Interviewer: The target is a DUF4145 domain-containing protein from Bacteroidales.

Target sequence: MMDIDVFVARIENFTEITASEAIPFFGYYLTKIKNNTSFTAKDIEECFIALSIPKYSNISAYLTKAVKKKTFVKNKQGGYNISLAESRRIDEILNIPRKIVLSSNLFPLELFDGTRDYLRKTARQAILCYDIEAYDACLVMVRRILETLIIELFEKKGISERIKNANGYYMFCGDLIDELLKEKILWTIGRNTVQALPSIKTKGDLSAHNRRFNAKKSDIDQLKDGLRITIEELIHLIDYSIH

Starting minibinder: MKEAIKIIDNYFEGKITLSEAIRKLKEQGFTESEIEIVVKTLKKLQAFKPDKEDMKDLIEYFFEYYNR

Predicted structure:
Amino acid sequence: MMDIDVFVARIENFTEITASEAIPFFGYYLTKIKNNTSFTAKDIEECFIALSIPKYSNISAYLTKAVKKKTFVKNKQGGYNISLAESRRIDEILNIPRKIVLSSNLFPLELFDGTRDYLRKTARQAILCYDIEAYDACLVMVRRILETLIIELFEKKGISERIKNANGYYMFCGDLIDELLKEKILWTIGRNTVQALPSIKTKGDLSAHNRRFNAKKSDIDQLKDGLRITIEELIHLIDYSIH
Amino acid sequence: MKEAIKIIDNYFEGKITLSEAIRKLKEQGFTESEIEIVVKTLKKLQAFKPDKEDMKDLIEYFFEYYNR
Repeated sequence: MMDIDVFVARIENFTEITASEAIPFFGYYLTKIKNNTSFTAKDIEECFIALSIPKYSNISAYLTKAVKKKTFVKNKQGGYNISLAESRRIDEILNIPRKIVLSSNLFPLELFDGTRDYLRKTARQAILCYDIEAYDACLVMVRRILETLIIELFEKKGISERIKNANGYYMFCGDLIDELLKEKILWTIGRNTVQALPSIKTKGDLSAHNRRFNAKKSDIDQLKDGLRITIEELIHLIDYSIH
Repeated sequence: MKEAIKIIDNYFEGKITLSEAIRKLKEQGFTESEIEIVVKTLKKLQAFKPDKEDMKDLIEYFFEYYNR
């Protein structure tokens, strides 16, 4: 059975609708998803409680009015069901794909123009995570972008063995940053990038050492200017146009 | 990791309960706290009907990340 918080996560802007607008979705959930034969005012109240959101003040009065409006139907035992028309309306809402227009608030996707397809995909996924306020996921994607760019720079310069451990596996982000900064002959890292990398490394290390770390928008926003500068410089050093 | 992705997909499709998903993922070597963090994070994505490839990639990245 699908949990109610998984169900409401599929509804665009559910956190912005009113309690009265939520009740038809709960009726749908109780009958179409949980397969209850009917629901009561108490069942609707329990949906509000399970989601920890403010409930409608008089659910019984709502249900009486909803029957008059033919949103719900009442059975002989005093329970309620969703009407066919309202069920179809909610079916349509749940089947409409949410369009997301990616912003430039993290970084513009265009920074990755001319790079590899998998880098552009990962960058798109990072922007998506930021835009939907999934900041833990955003940090994971940011770390993966940096790991990939550093690895590709070392591979492009033919020195990838320097970033492999004794077992032949590539190092993780913090060690990759350290190796990037150690090389002084094959490239020069700009001062702004050198200044940006310690906080990016610190955020990555904190996440790796504290599984309960819960990233906030401010954690990302403190990094994003330095992140953009770092990405631009790494892409420049790799020089995807030559290969 | 393919099995972990399938277990997560089954949970979000309503085919198994959260308790069943946790049990199966523990058999794959993940801790309950890792599983809960990953599931919480992935719930934020559900409203956008994520592309199946995006969902697969993000599940894989999260478990690699939190398993370090």

Designer: Every structure and binding outcome here is computed, not measured.

Interviewer: The first candidate changes lysine 49 to arginine, in a binder loop. The lysine hydrogen-bonds to the backbone of target Leu94.

Designer: Predicted binding is essentially unchanged. Arginine, with more hydrogen-bond donors, also reaches the target backbone at Ile93 and Ile96, but binder Lys44 loses its bond to target Glu133, perhaps offsetting that. The starting design stays.

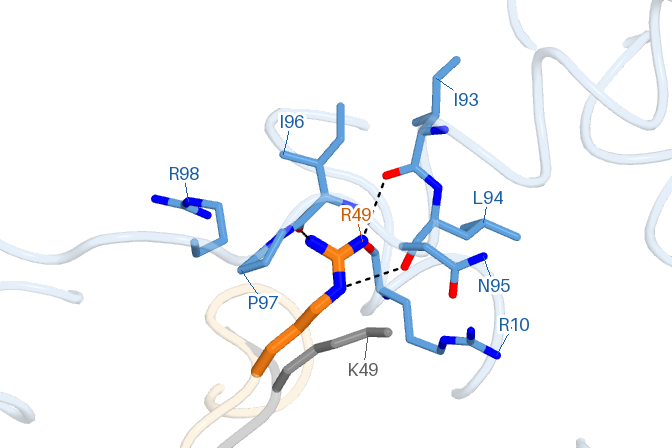
Lysine 49 to arginine by target residues Ile93 to Arg98, with the old side chain gray, the new orange and the target blue. In every panel, a dashed line is a polar contact in that particular model; only those that persist from model to model count as bonds in the text.

Interviewer: What about tyrosine 66 to phenylalanine, in binder helix 4? The tyrosine grazes target Asp136.

Designer: The model sees no real difference. Phenylalanine finds no lasting partner in this pose, so the position seems peripheral here.

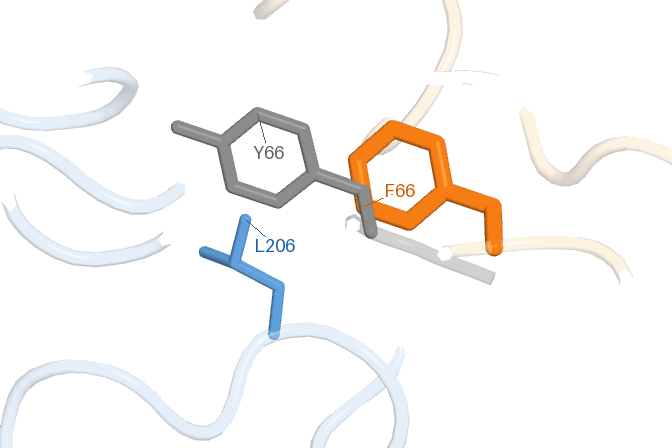
Tyrosine 66 to phenylalanine near target Leu206, with the old binder overlaid on the new pose.

Interviewer: Next come tyrosine 11 to tryptophan, lysine 44 to histidine, alanine 47 to tryptophan and leucine 58 to asparagine. On the target, the tyrosine touches Asp3 and Val6, the lysine Glu133 and Ala134, the alanine Ala9 and Arg98, and the leucine Cys129 and Met141.

Designer: This candidate is far less likely to bind, by the model, which cannot place it reliably. Tryptophan may crowd alanine's close backbone approach, and asparagine is a polar substitute in a hydrophobic contact, but neither is tested separately.

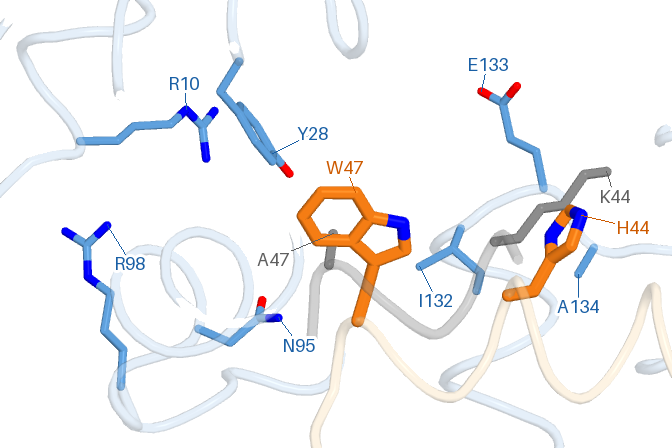
Alanine 47 to tryptophan and lysine 44 to histidine, with target Arg98, Ile132 and Glu133.

Interviewer: How about lysine 40 to serine, tyrosine 66 to histidine and arginine 68 to aspartate? The first two brush target Asn214 and Asp136. The arginine pairs with target Glu147 and rests on Phe172, close to the like-charged Arg143.

Designer: Together they are expected to hurt. Aspartate pairs with target Arg143 instead of Glu147, while serine and histidine hold no contact. The original salt bridge may be the more useful, though the changes are confounded.

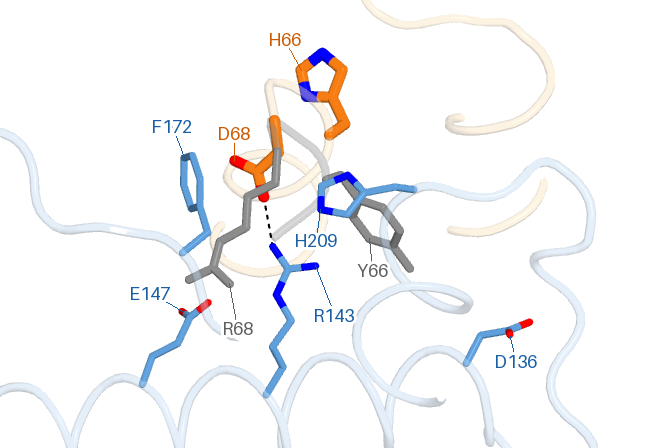
Arginine 68 to aspartate and tyrosine 66 to histidine, with target Asp136, Arg143, Glu147 and Phe172.

Interviewer: Now glutamate 34 to isoleucine, lysine 43 to arginine and lysine 49 to arginine. The glutamate has no regular partner, Lys43 pairs with target Asp5, and Lys49 bonds to target Leu94.

Designer: Predicted affinity stays about level. Isoleucine meets target Arg211, Arg43 adds target Asp3, and Arg49 adds target Arg10, Ile96 and Arg98. These extra contacts bring no evident benefit.

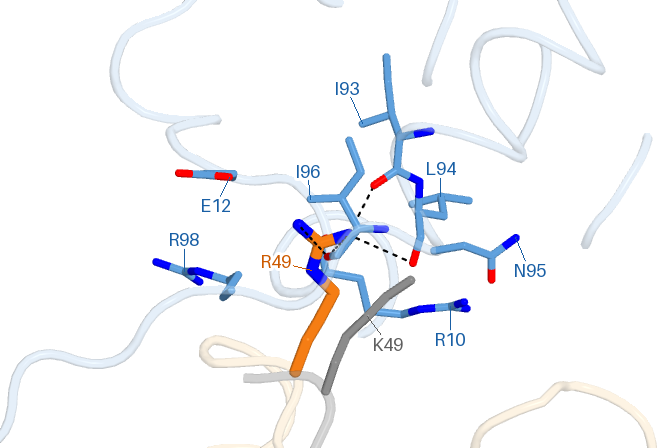
Lysine 49 to arginine, with target Arg10, Leu94, Ile96 and Arg98.

Interviewer: And phenylalanine 48 to asparagine, lysine 49 to arginine and tyrosine 61 to serine? The phenylalanine, in helix 3, lies against target Ile100 and Ile132. The lysine bonds to target Leu94, and the tyrosine, in helix 4, covers target Met141 and Arg144.

Designer: Predicted binding is improved, making this the best design so far. Asn48 keeps target Ile100, Arg49 pairs backbones with target Arg98, and Ser61 hydrogen-bonds to target Gln125 and Arg144. Removing the large rings may let the helices settle better. Arginine alone was neutral, so the others probably contribute.

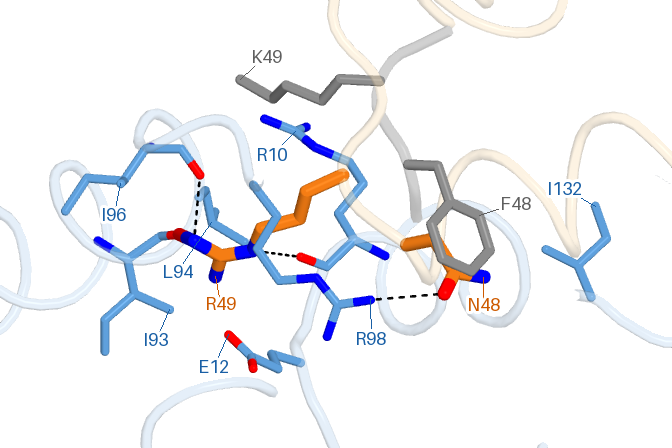
Lysine 49 to arginine and phenylalanine 48 to asparagine, with target Ile96, Arg98 and Ile132.

Interviewer: On that design, take tyrosine 11 to phenylalanine, serine 61 to aspartate and glutamate 64 to asparagine. The tyrosine bonds to target Asp3, the serine to target Gln125 and Arg144, and the glutamate pairs with that same arginine.

Designer: Predicted affinity is much lower. Asp61 forms salt bridges with target Lys121 and Arg144, but Phe11 and Asn64 lose their partners. Those losses, or the cost of stripping water from a charge at 61, could outweigh the new pairs.

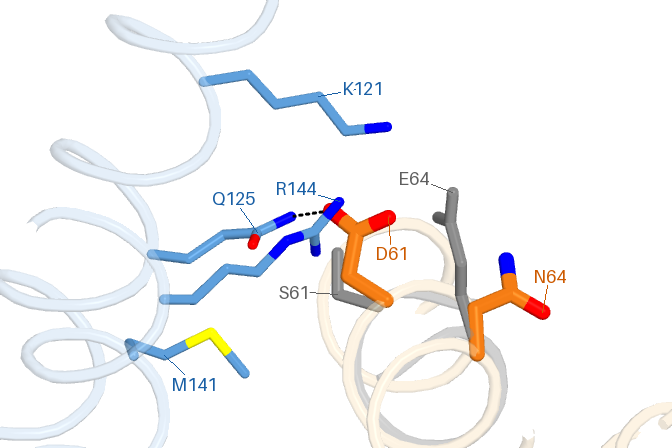
Serine 61 to aspartate and glutamate 64 to asparagine, with target Lys121, Gln125 and Arg144.

Interviewer: Then there are glutamine 46 to alanine, alanine 47 to glutamate, aspartate 54 to glutamate and tyrosine 66 to phenylalanine. The first two touch target Ala9, the glutamine also Arg10. The aspartate pairs with target Arg124, and the tyrosine skims target Val140.

Designer: The set is expected neither to help nor to hurt. Glu47 keeps the backbone bond to target Ala9, and Glu54 keeps the salt bridge. Phe66 settles on target Val140 while Ala46 loosens its hold, so gains and losses may cancel.

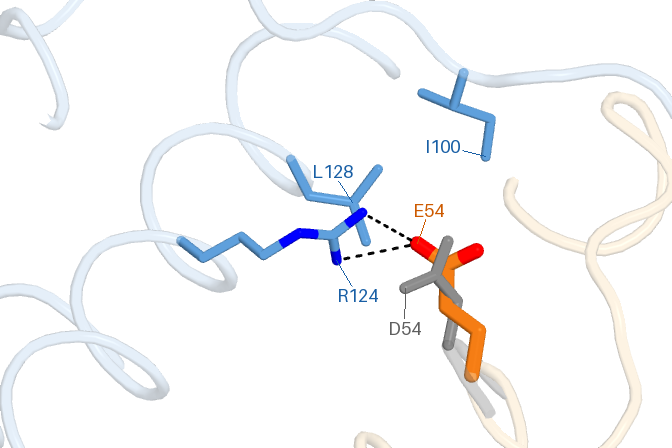
Aspartate 54 to glutamate, with target Ile100, Arg124 and Leu128.

Interviewer: What does tyrosine 66 to phenylalanine do alone in the best design so far, where the tyrosine skims target Val140?

Designer: It is expected to give a stronger binder, and it is carried forward. Without the hydroxyl, the ring rests against the valine, a plausible hydrophobic match. The same substitution was neutral in the starting design, so its value seems to depend on its surroundings.

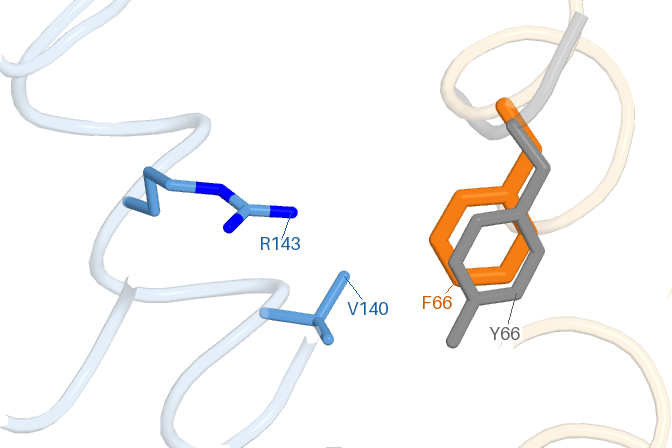
Tyrosine 66 to phenylalanine, with target Val140 and Arg143.

Interviewer: Next door is tyrosine 65 to tryptophan. The tyrosine lies across target Val140, Arg144 and Glu147, hydrogen-bonding to the glutamate.

Designer: Predicted binding is reduced. Tryptophan also reaches target Arg143, but the hydrogen bond disappears and binder Phe66 leaves target Val140. Tyrosine's size and hydroxyl probably suit this partly charged surface better.

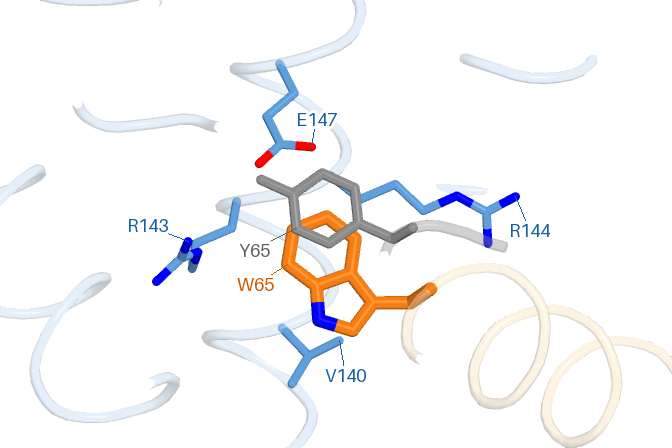
Tyrosine 65 to tryptophan, with target Val140, Arg143, Arg144 and Glu147.

Interviewer: Consider glutamate 36 to phenylalanine, arginine 49 to methionine, aspartate 51 to valine and phenylalanine 66 to valine. The glutamate brushes target Arg211, the arginine now only skirts target Ile96 to Arg98, the aspartate is free, and the phenylalanine sits on target Val140.

Designer: That is expected to be a far weaker binder. Met49 shifts to target Arg10, Val66 loses its contact, and Phe36 and Val51 gain nothing. Methionine's side chain cannot donate hydrogen bonds to the target loop, and exposed hydrophobic groups may cost something too, but the blame cannot be divided.

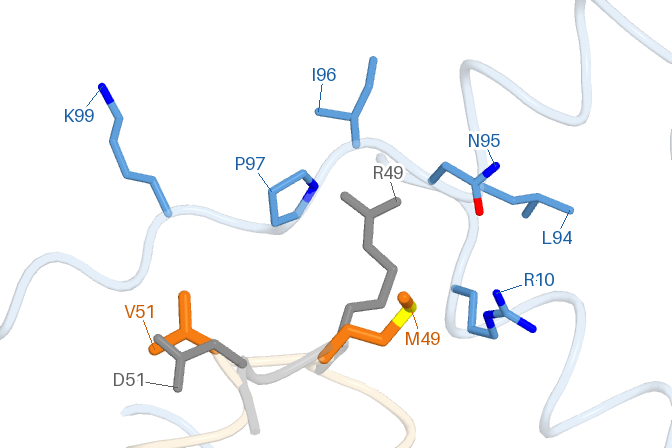
Arginine 49 to methionine and aspartate 51 to valine, with target Arg10, Ile96 and Lys99.

Interviewer: And aspartate 51 to serine alone? That loop residue has no consistent target contact.

Designer: Predicted binding is about the same. Serine has none either, so a small polar replacement seems tolerated.

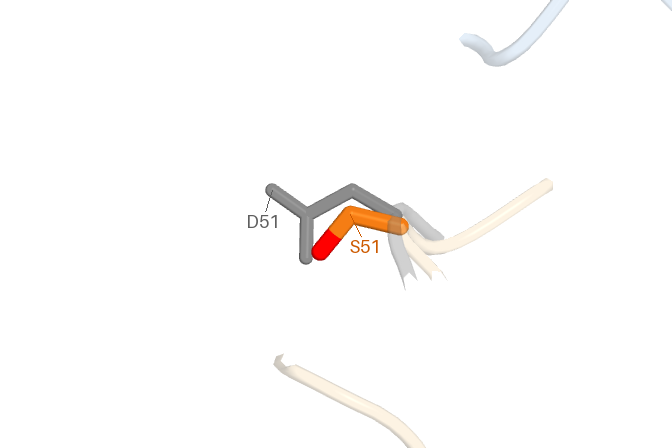
Aspartate 51 to serine, with the old binder overlaid on the new pose and no target residue close enough to draw.

Interviewer: What about aspartate 54 to glutamate alone, where the aspartate pairs with target Arg124?

Designer: Predicted affinity hardly moves. The longer side chain gives up the salt bridge and just grazes target Ile100, suggesting that this pair is dispensable. The aspartate stays.

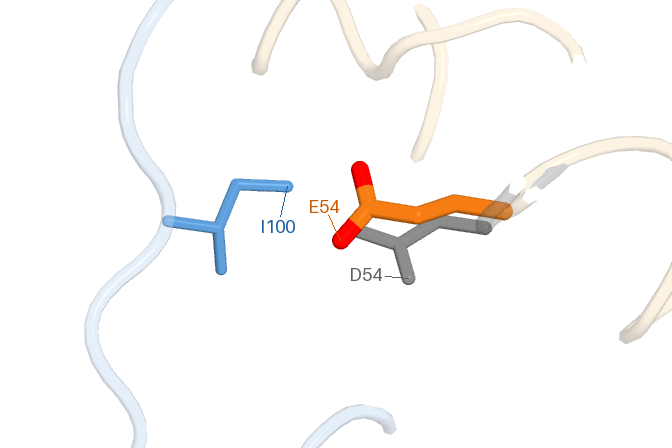
Aspartate 54 to glutamate near target Ile100, with the old binder overlaid on the new pose.

Interviewer: Now arginine 49 to lysine, serine 61 to alanine, phenylalanine 66 to tryptophan and arginine 68 to threonine. Their present target partners are, in order, the loop around Pro97 (loosely), Gln125 and Arg144, Val140, and Glu147.

Designer: This one is less likely to bind, by the model. Lys49 pairs backbones with target Arg98, but Ala61 trades hydrogen bonds for packing, Trp66 only brushes target Val140, and Thr68 loses the salt bridge. The cost may be spread along helix 4 and the tail.

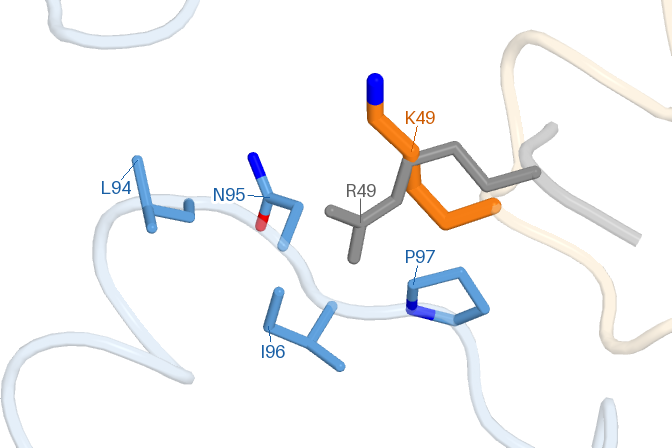
Arginine 49 to lysine, with target Leu94, Asn95, Ile96 and Pro97.

Interviewer: How do lysine 6 to arginine, alanine 21 to leucine, proline 50 to alanine and phenylalanine 62 to leucine fare? The first two make no lasting target contact, the proline grazes target Ile100, and the phenylalanine sits on target Ala137 and Met141.

Designer: They are expected to help, and this becomes the best design so far. Leu62 keeps both partners and adds target Val140, while binder Asn48 and Arg49 bond to target Arg98 through their backbones. Leucine may fit the patch better, and alanine may relax the loop. Arg6 and Leu21 stay off the interface, and no substitution can claim the gain alone.

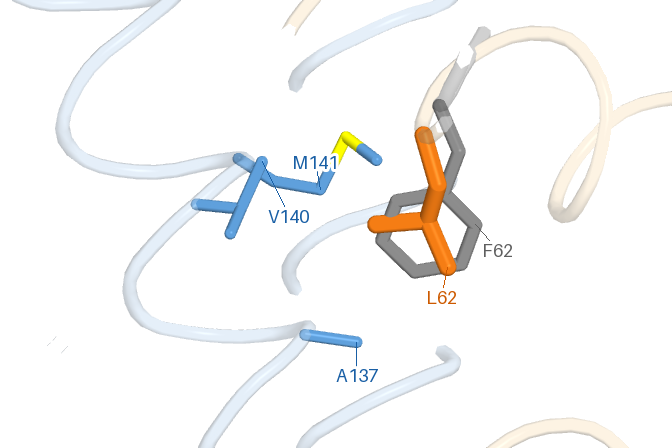
Phenylalanine 62 to leucine, with target Ala137, Val140 and Met141.

Interviewer: What of glutamate 20 to glutamine, lysine 43 to histidine and phenylalanine 63 to leucine? None has a regular target partner in this design.

Designer: Predicted binding is effectively unchanged. The replacements also stay clear of the target, which probably explains it, and they are not kept.

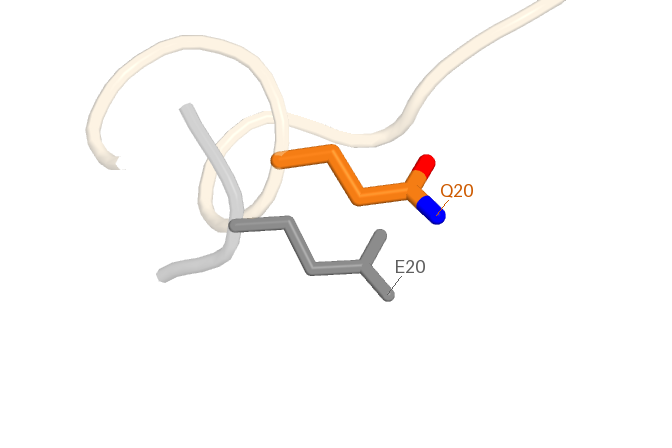
Glutamate 20 to glutamine, with no target residue close enough to draw.

Interviewer: Which design is best overall?

Designer: The one carrying Arg6, Leu21, Asn48, Arg49, Ala50, Ser61, Leu62 and Phe66. Its predicted binding is far better than the starting design's, with a confidently modelled interface.

Final sequence: MKEAIRIIDNYFEGKITLSELIRKLKEQGFTESEIEIVVKTLKKLQANRADKEDMKDLIESLFEYFNR

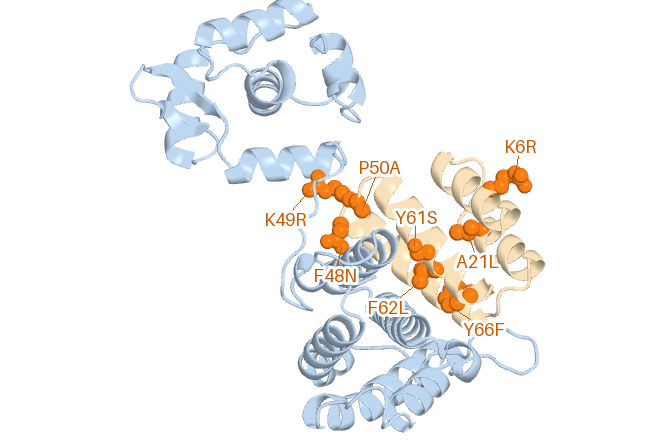
The whole final complex, with the target pale blue, the binder pale orange and the changed side chains as orange spheres.

Interviewer: So what does this target want from a binder?

Designer: The predictions favor a hydrophobic center bordered by polar contacts. In binder helix 3, Ile37, Thr41, Lys44 and Leu45 cover the target from Ile132 to Ala137, and Lys40 pairs with target Asp136. In helix 4, leucines at 58 and 62 suit target Cys129, Ala137, Val140 and Met141. Phenylalanine at 66 helped in one predicted setting, though it is not a firm contact in the final complex.

Around that center, they favor asparagine at 48 and arginine at 49 along the target's Arg98 loop, and a small hydroxyl at 61 for target Gln125. Binder Glu64 pairs with target Arg144, Tyr65 lies across target Val140 and Arg143, and Arg68 pairs with target Glu147. Most of these preferences are inferred from contacts or grouped substitutions.

The clearest thing to avoid is tryptophan at 65. Less certainly, the predictions disfavor asparagine at 58, aspartate at 61, methionine at 49, and removing the charges that binder Glu64 and Arg68 offer the target.